A tryptophan, the only one in its chain, marks the helical end of a binding site on an ImmA/IrrE family metallo-endopeptidase from Bacillota. Near it, glutamates and hydrophobic residues share a largely helical surface, which a 112-residue nanobody is designed to recognize. All structures here, and all verdicts on binding, come from computation rather than measurement.

Target sequence: MTWIKEIVEGLIEVYKTRNVYEIIEILDIKLIRKEMRPGIKGRFLRDLFYNEYIYISNELSDEEEKVVIAHELGHAILHTNLNSSYYTENHLLNKDKIEYQANKFAAELLISNNIDFSTYDSMTIKEMSCILGVSERLIELKFK

Starting nanobody: EVQLVESGGGLVQAGGSLRLSCVASGITISDQLMAWYRQPPGNERDWVATIGGESTYYADSVKGRFTVSRDNAKNTLYLQMNSLEPEDTATYYCWDYKGRIWGQGTLVTVSS

Co-folded model of the target and the binder:
Amino acid sequence: MTWIKEIVEGLIEVYKTRNVYEIIEILDIKLIRKEMRPGIKGRFLRDLFYNEYIYISNELSDEEEKVVIAHELGHAILHTNLNSSYYTENHLLNKDKIEYQANKFAAELLISNNIDFSTYDSMTIKEMSCILGVSERLIELKFK
Amino acid sequence: EVQLVESGGGLVQAGGSLRLSCVASGITISDQLMAWYRQPPGNERDWVATIGGESTYYADSVKGRFTVSRDNAKNTLYLQMNSLEPEDTATYYCWDYKGRIWGQGTLVTVSS
Repeated sequence: MTWIKEIVEGLIEVYKTRNVYEIIEILDIKLIRKEMRPGIKGRFLRDLFYNEYIYISNELSDEEEKVVIAHELGHAILHTNLNSSYYTENHLLNKDKIEYQANKFAAELLISNNIDFSTYDSMTIKEMSCILGVSERLIELKFK
Repeated sequence: EVQLVESGGGLVQAGGSLRLSCVASGITISDQLMAWYRQPPGNERDWVATIGGESTYYADSVKGRFTVSRDNAKNTLYLQMNSLEPEDTATYYCWDYKGRIWGQGTLVTVSS
């Protein structure tokens, strides 16, 4: 899994941002907010002309929206042969190889490595989740 | 229009060396996250190495044997491949993470 972390670190170094909204704009990926079917939170689509779209549900919290965008960005970057994928309920638990890789990408992108070492050593996953404002599963993906 | 053109592949005996080149047009490679990927016969493309601003990253299978670099004046990405093994046989592609269009690649065949 270090290869995904290394790609993410390279992206941040070159584009000088960890902000998913800025990264998708730099990469010319269109973000479309819409009402989605029940159980669908987002979608990645790459068309025949290599236009790339990330669709997100209108009903997501700001925090969850960033997770969905980061996950779908993972498909855009890592999975050059994938043309469509859906993000559904409990998607961070998905064990499919391609989906796991996109989840790992999202975790590496959304969680900074700049956490103070003394603070890091003394914190539980639940405490990190509260401080960082991200789910416990995302923290587990980052550090495993 | 972005174009990436790989060259320098060929037939080499195990233990040998090759240097691959990737000439870019339509982009300035110094501003981009660039990578080398390879596709072994009958398999999917695998990540080999990435070069960002000041950092380089390598797949475990090539660490210590391969070196990615670039010459910004020539707008060219390089992959120096040393101590080649038959398992390194593949078509090698350079990759621009922003442009995300594959070129034709360059074939490396390592004979035992």

Residues are numbered sequentially along each chain, not by an antibody scheme. In the starting model, the nanobody's CDR1 and CDR2 loops face the target's first helix, and its framework Trp47 meets that tryptophan, Trp3. CDR3 reaches target residues including Ile7, Leu27, Glu52 and Ile77. Each design makes one edit to the current lead, which at first is the starting nanobody.

## Design 1: S55A

Ser55, in the nanobody's CDR2, makes a backbone hydrogen bond to target Glu13, and S55A removes its hydroxyl. Predicted binding is essentially unchanged, so the edit is not kept. Alanine rests against Glu13 without the hydrogen bond, and nanobody Gln32 loses its bond to target Tyr15. Neither bond appears indispensable.

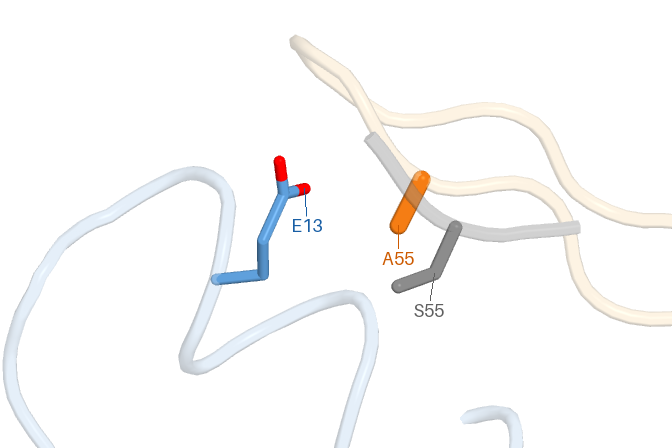
S55A beside target Glu13, with the old side chain in gray, the new one in orange and target residues in blue. Dashes in these pictures mark polar contacts in a single prediction; some don't hold up in repeat predictions, and the text doesn't count them.

## Design 2: L33S

L33S puts a small polar residue in CDR1, where Leu33 lies against target Gly10, Leu11 and Val14. The predicted effect is strongly negative. The variant cannot be placed reliably on the target, so its contacts are unknown. A glycine leaves a hollow on a helix surface, and leucine probably fills this one while covering the hydrophobic neighbors, which serine is too short and polar to do.

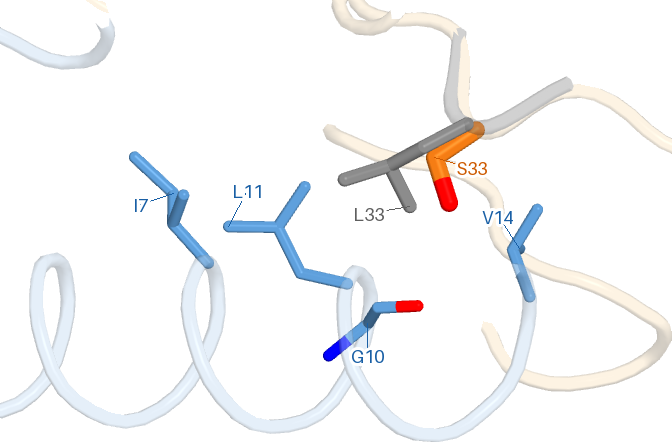
L33S overlaid on the earlier design's pose, with target Ile7, Gly10, Leu11 and Val14.

## Design 3: E54R

Glu54 in CDR2 hydrogen-bonds through its backbone to target Glu13. E54R reverses its charge, and the design is a poorer predicted binder. Arginine keeps the backbone bond and adds a salt bridge to Glu13, while nanobody Lys98 gains contact with target Ile26. These contacts do not explain the decline, but they show that a new salt bridge is no guarantee of improvement.

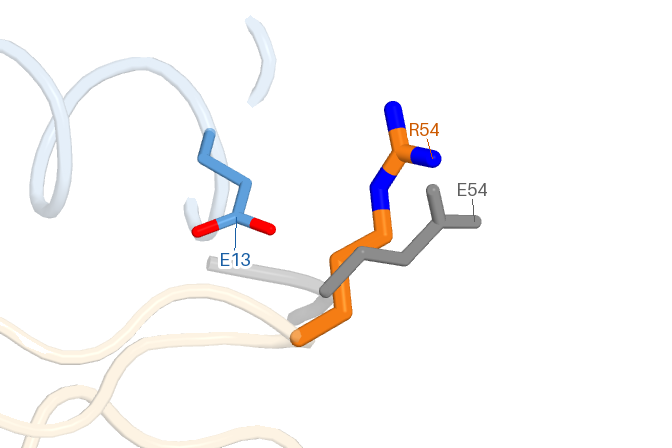
E54R and target Glu13.

## Design 4: R100Y

Arg100 in CDR3 forms a salt bridge with target Glu52 and a hydrogen bond to the backbone of target Leu27. Replacing it with tyrosine is computed to be highly unfavorable, and no dependable binding arrangement emerges. A neutral ring cannot pair with the glutamate's charge and is unlikely to reproduce arginine's reach to both partners.

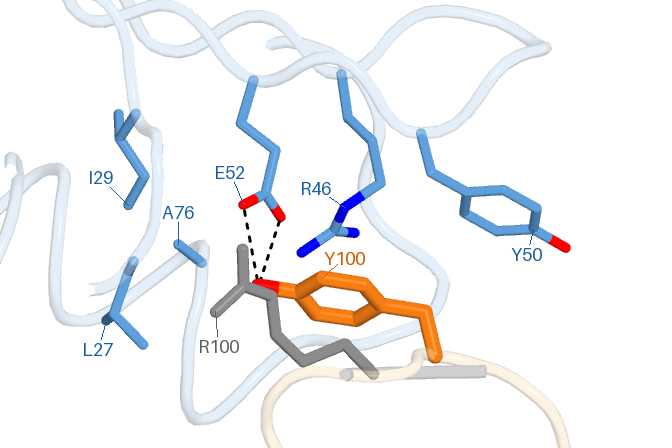
R100Y with target Leu27, Ile29, Arg46, Tyr50, Glu52 and Ala76.

## Design 5: Q32F

Q32F places an aromatic ring in CDR1, where Gln32 hydrogen-bonds to target Tyr15. The edit is expected to hurt. Phenylalanine only grazes target Val14 and Tyr15. Since design 1 loses the same bond without penalty, the likelier problem is a bulky hydrophobic group that finds little surface to bury.

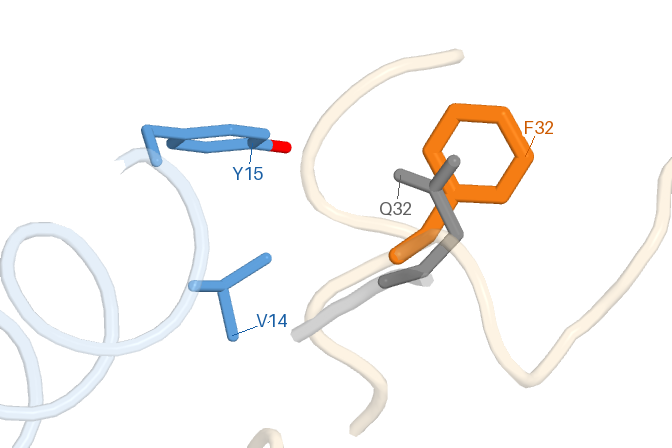
Q32F near target Val14 and Tyr15.

## Design 6: Y58R

Tyr58 in CDR2 makes only glancing contact with target Glu6. With arginine in its place, predicted binding stays about level and the current lead stands. The new side chain is just as peripheral, apparently too poorly placed to profit from the nearby negative charge.

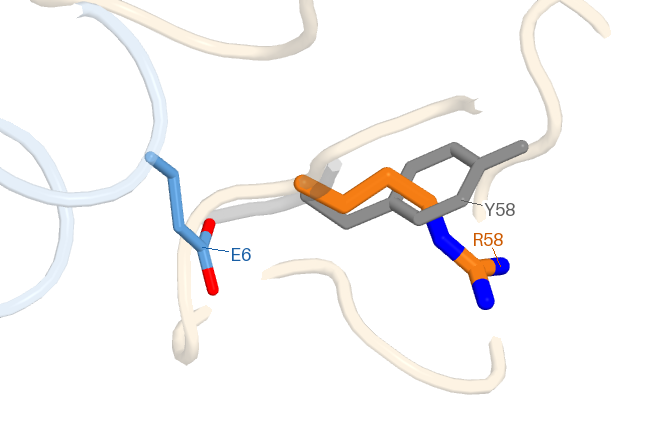
Y58R near target Glu6.

## Design 7: R100L

R100L substitutes a branched hydrocarbon for the arginine that links CDR3 to target Glu52 and the Leu27 backbone. This design is predicted to bind far more weakly. As with tyrosine, the model settles on no trustworthy complex. Leucine offers neither a charge nor a side-chain hydrogen-bond donor, which probably leaves both partners unsatisfied.

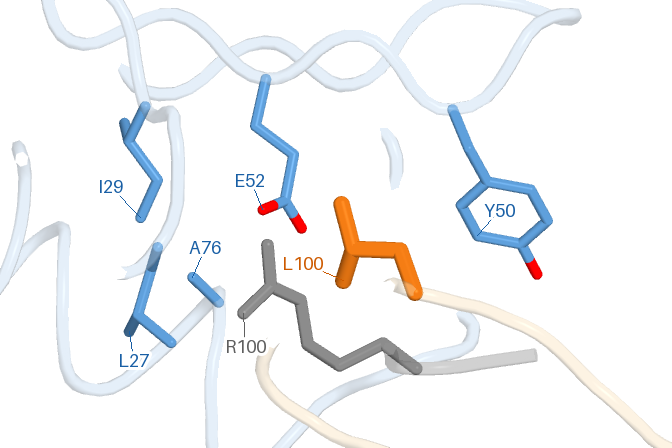
R100L with target Leu27, Ile29, Tyr50, Glu52 and Ala76.

## Design 8: G99S

Gly99 in CDR3 has no consistent contact with the target, and G99S gives it a small side chain. The predicted effect is neutral, and the edit is dropped. Serine also stays clear of the target, so the loop seems to tolerate it without gaining anything.

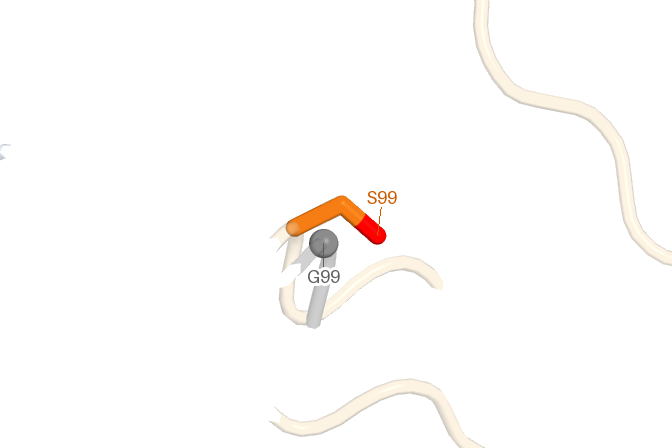
G99S, with no target residue close enough to be drawn.

## Design 9: Y97W

Tyr97 in CDR3 nestles against target Ile7 and Ile77. Enlarging its ring with Y97W is computed to be unfavorable. Tryptophan touches the same isoleucines, and nanobody Lys98 gains a hydrogen bond to the backbone of target Ile26. The contacts reveal no clear cause, although the larger ring may fit the space less comfortably.

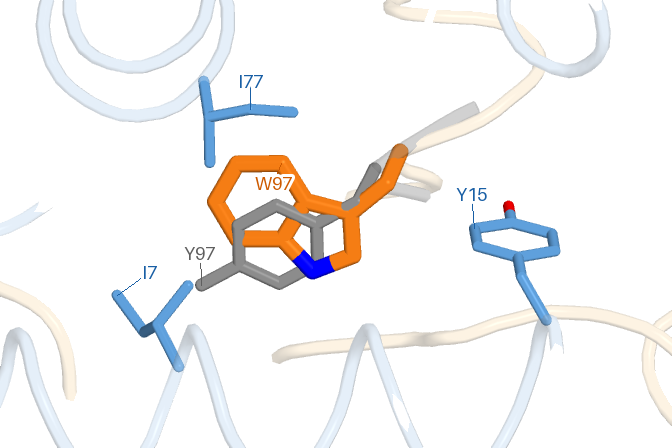
Y97W with target Ile7, Tyr15 and Ile77.

## Design 10: S55K

S55K puts a long, positively charged side chain on the CDR2 residue whose backbone bonds to target Glu13. The edit is expected to help, and this design becomes the current lead. Lysine keeps the backbone bond and also lies against Glu13, though the bond from nanobody Gln32 to target Tyr15 disappears. Alanine gave contact without the backbone bond, so having both may matter. The charge may also suit this acidic helix, although no salt bridge appears in this model.

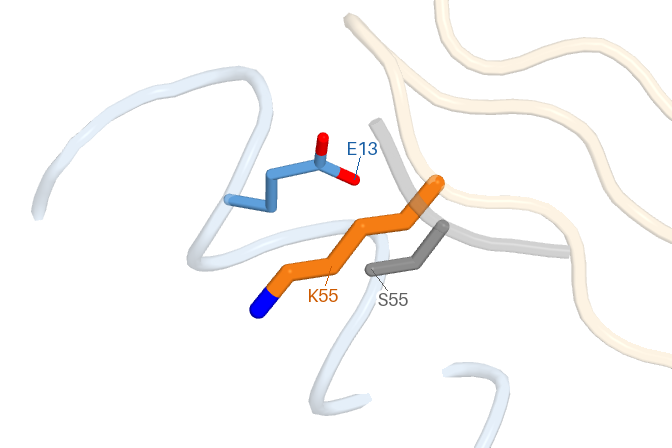
S55K beside target Glu13.

## Design 11: Y57L

In the current lead, Tyr57 of CDR2 covers target Glu6, Glu9 and Gly10 and hydrogen-bonds to Glu13. Y57L makes the side chain purely hydrophobic, and the result is a much poorer predicted binder. Leucine touches target Glu6 and Ile7 instead. Nanobody Gly53 loses its backbone bond to Glu13, and Tyr97 loses contact with Ile7. A new salt bridge from Lys55 to target Glu9 and the restored bond from Gln32 to Tyr15 do not compensate. A side chain unable to hydrogen-bond probably sits badly among these glutamates.

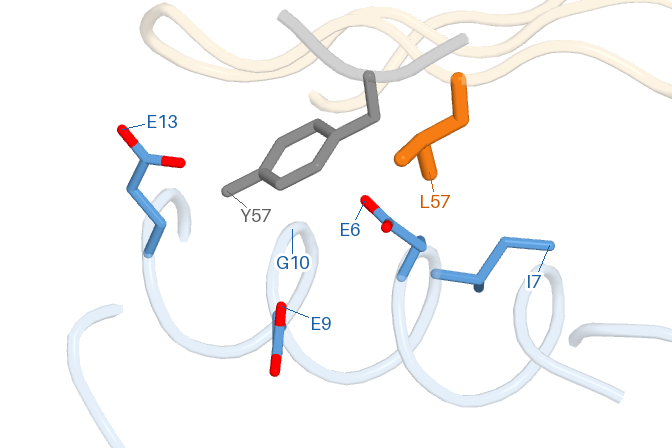
Y57L with target Glu6, Ile7, Glu9, Gly10 and Glu13.

## Design 12: G53L

Gly53 in CDR2 contributes a backbone hydrogen bond to target Glu13. Adding a side chain with G53L has a positive predicted effect, and the edit joins S55K in the current lead. Leucine preserves the bond and reaches target Val14, while nanobody Gln32 again bonds to Tyr15. The gain plausibly comes from covering hydrophobic surface that glycine leaves open.

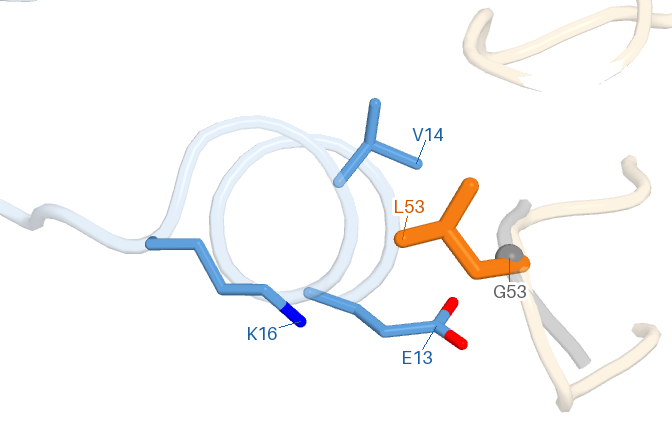
G53L with target Glu13, Val14 and Lys16.

## Design 13: Y97E

Y97E puts a carboxylate where the CDR3 tyrosine meets target Ile7 and Ile77. The edit is expected to hurt badly. Glutamate turns toward target Leu11 and Tyr15, hydrogen-bonding to the latter, and the interface rearranges. Nanobody Trp95 shifts from target Thr80 to Ile77, Gln32 lets go of Tyr15, and Trp47 loses contact with Ile7. New contacts from Gly99 to target Arg46 and from Arg100 to Ile77 bring no rescue. The isoleucines likely need a nonpolar face over them, and burying a charge nearby is costly.

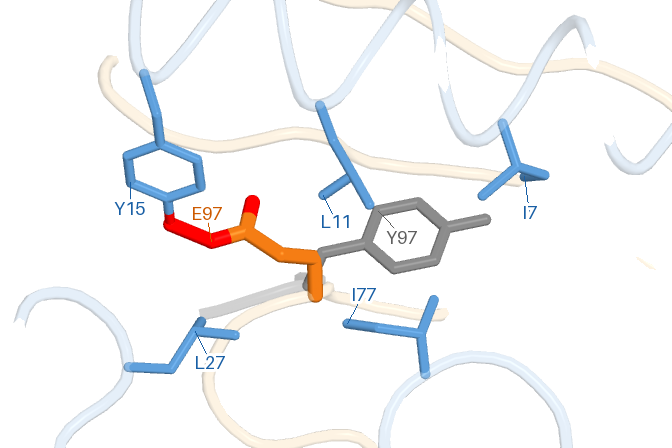
Y97E with target Ile7, Leu11, Tyr15, Leu27 and Ile77.

## Design 14: Y57N

Tyr57 in CDR2 now lies across target Glu6, Glu9 and Gly10, and Y57N exchanges it for a short amide. The design is predicted to bind more tightly and takes over as the current lead. Asparagine touches and hydrogen-bonds to Glu6. Nanobody Lys55 trades its close contact with Glu13 for salt bridges to Glu6 and Glu9, while Leu53 settles against Glu13. The smaller residue may make room for lysine while still offering, unlike the leucine tried on an earlier lead, a hydrogen bond of its own.

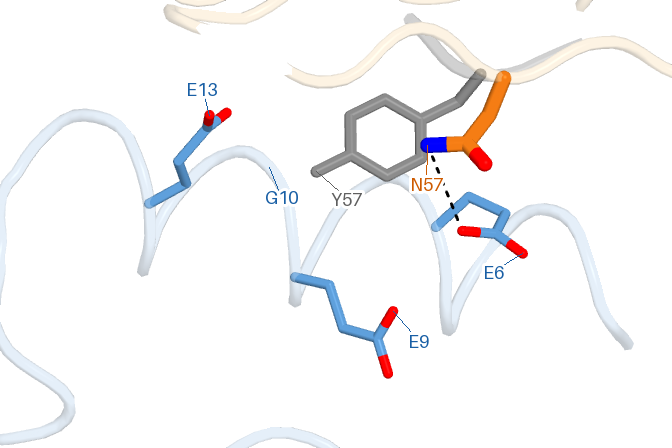
Y57N with target Glu6, Glu9, Gly10 and Glu13.

## Design 15: R100F

Arg100 still engages target Glu52 and the Leu27 backbone when R100F replaces it with a nonpolar ring. The predicted effect is negative. Phenylalanine leans on target Glu52 and Ala76 but makes neither polar interaction, and nanobody Lys55 loses its salt bridge to Glu6. Nonpolar contact seems an inadequate substitute. The decline is smaller than with tyrosine or leucine, though those were tried on a different lead.

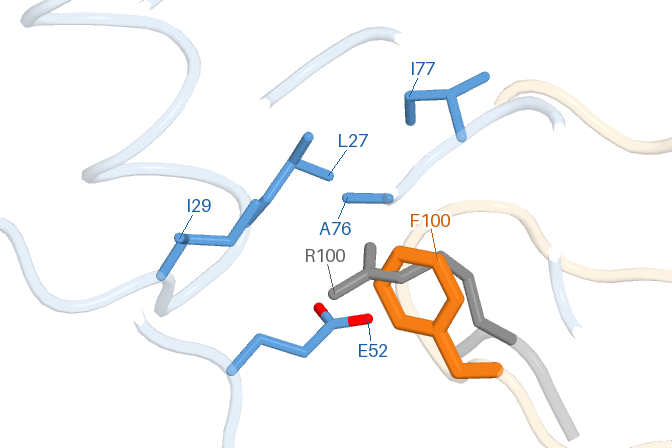
R100F with target Leu27, Ile29, Glu52, Ala76 and Ile77.

## Design 16: R100K

R100K keeps the positive charge with which Arg100 meets target Glu52 and the Leu27 backbone. This design is predicted to bind more weakly. Lysine retains both interactions and also touches target Tyr50. Elsewhere, nanobody Lys55 and Asn57 lose their polar links to Glu6, and Trp102 loses a hydrogen bond to target Thr80. Charge alone appears insufficient, and arginine's longer reach and flat guanidinium group may position the whole nanobody better.

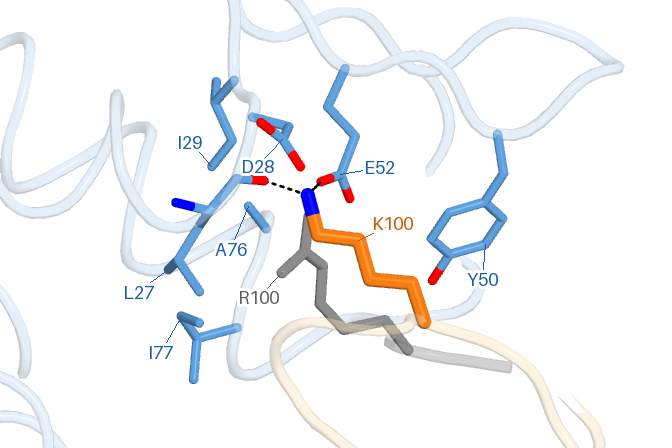
R100K with target Leu27, Asp28, Ile29, Tyr50, Glu52, Ala76 and Ile77.

## The resulting nanobody

Design 14 is the best overall, carrying G53L, S55K and Y57N, all in CDR2. It is a far better predicted binder than the starting nanobody, and its interface is modelled with confidence.

Final sequence: EVQLVESGGGLVQAGGSLRLSCVASGITISDQLMAWYRQPPGNERDWVATIGLEKTNYADSVKGRFTVSRDNAKNTLYLQMNSLEPEDTATYYCWDYKGRIWGQGTLVTVSS

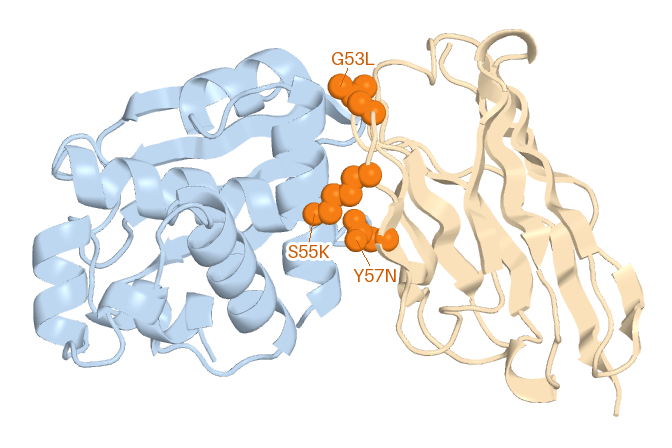
The final complex, with the target in pale blue, the nanobody in pale orange and the side chains that differ from the start as orange spheres.

## What this target wants

The predictions favor hydrophobic cover for the site's nonpolar patches. That means leucine at nanobody position 33 over target Gly10, Leu11 and Val14, another leucine at 53 beside Val14, and tyrosine at 97 against Ile7 and Ile77. Along the acidic edge of the helix, they favor lysine at 55 and a small hydrogen-bonding residue at 57 facing Glu6, with the CDR2 backbone bonded to Glu13. At position 100, arginine outperforms every replacement tried in linking target Glu52 and the Leu27 backbone.

Nanobody Trp47 against target Trp3, Lys98 against Leu27, and Trp95 and Trp102 against Thr80 complete the modelled interface, though none is tested by an edit. Positions 58 and 99 are indifferent to the substitutions tried. The predictions argue against a small polar residue at 33, an acid or a larger ring at 97, leucine at 57 and phenylalanine at 32. They also show that positive charge needs careful placement on this acidic surface, since it is expected to help at 55, do nothing at 58 and hurt at 54.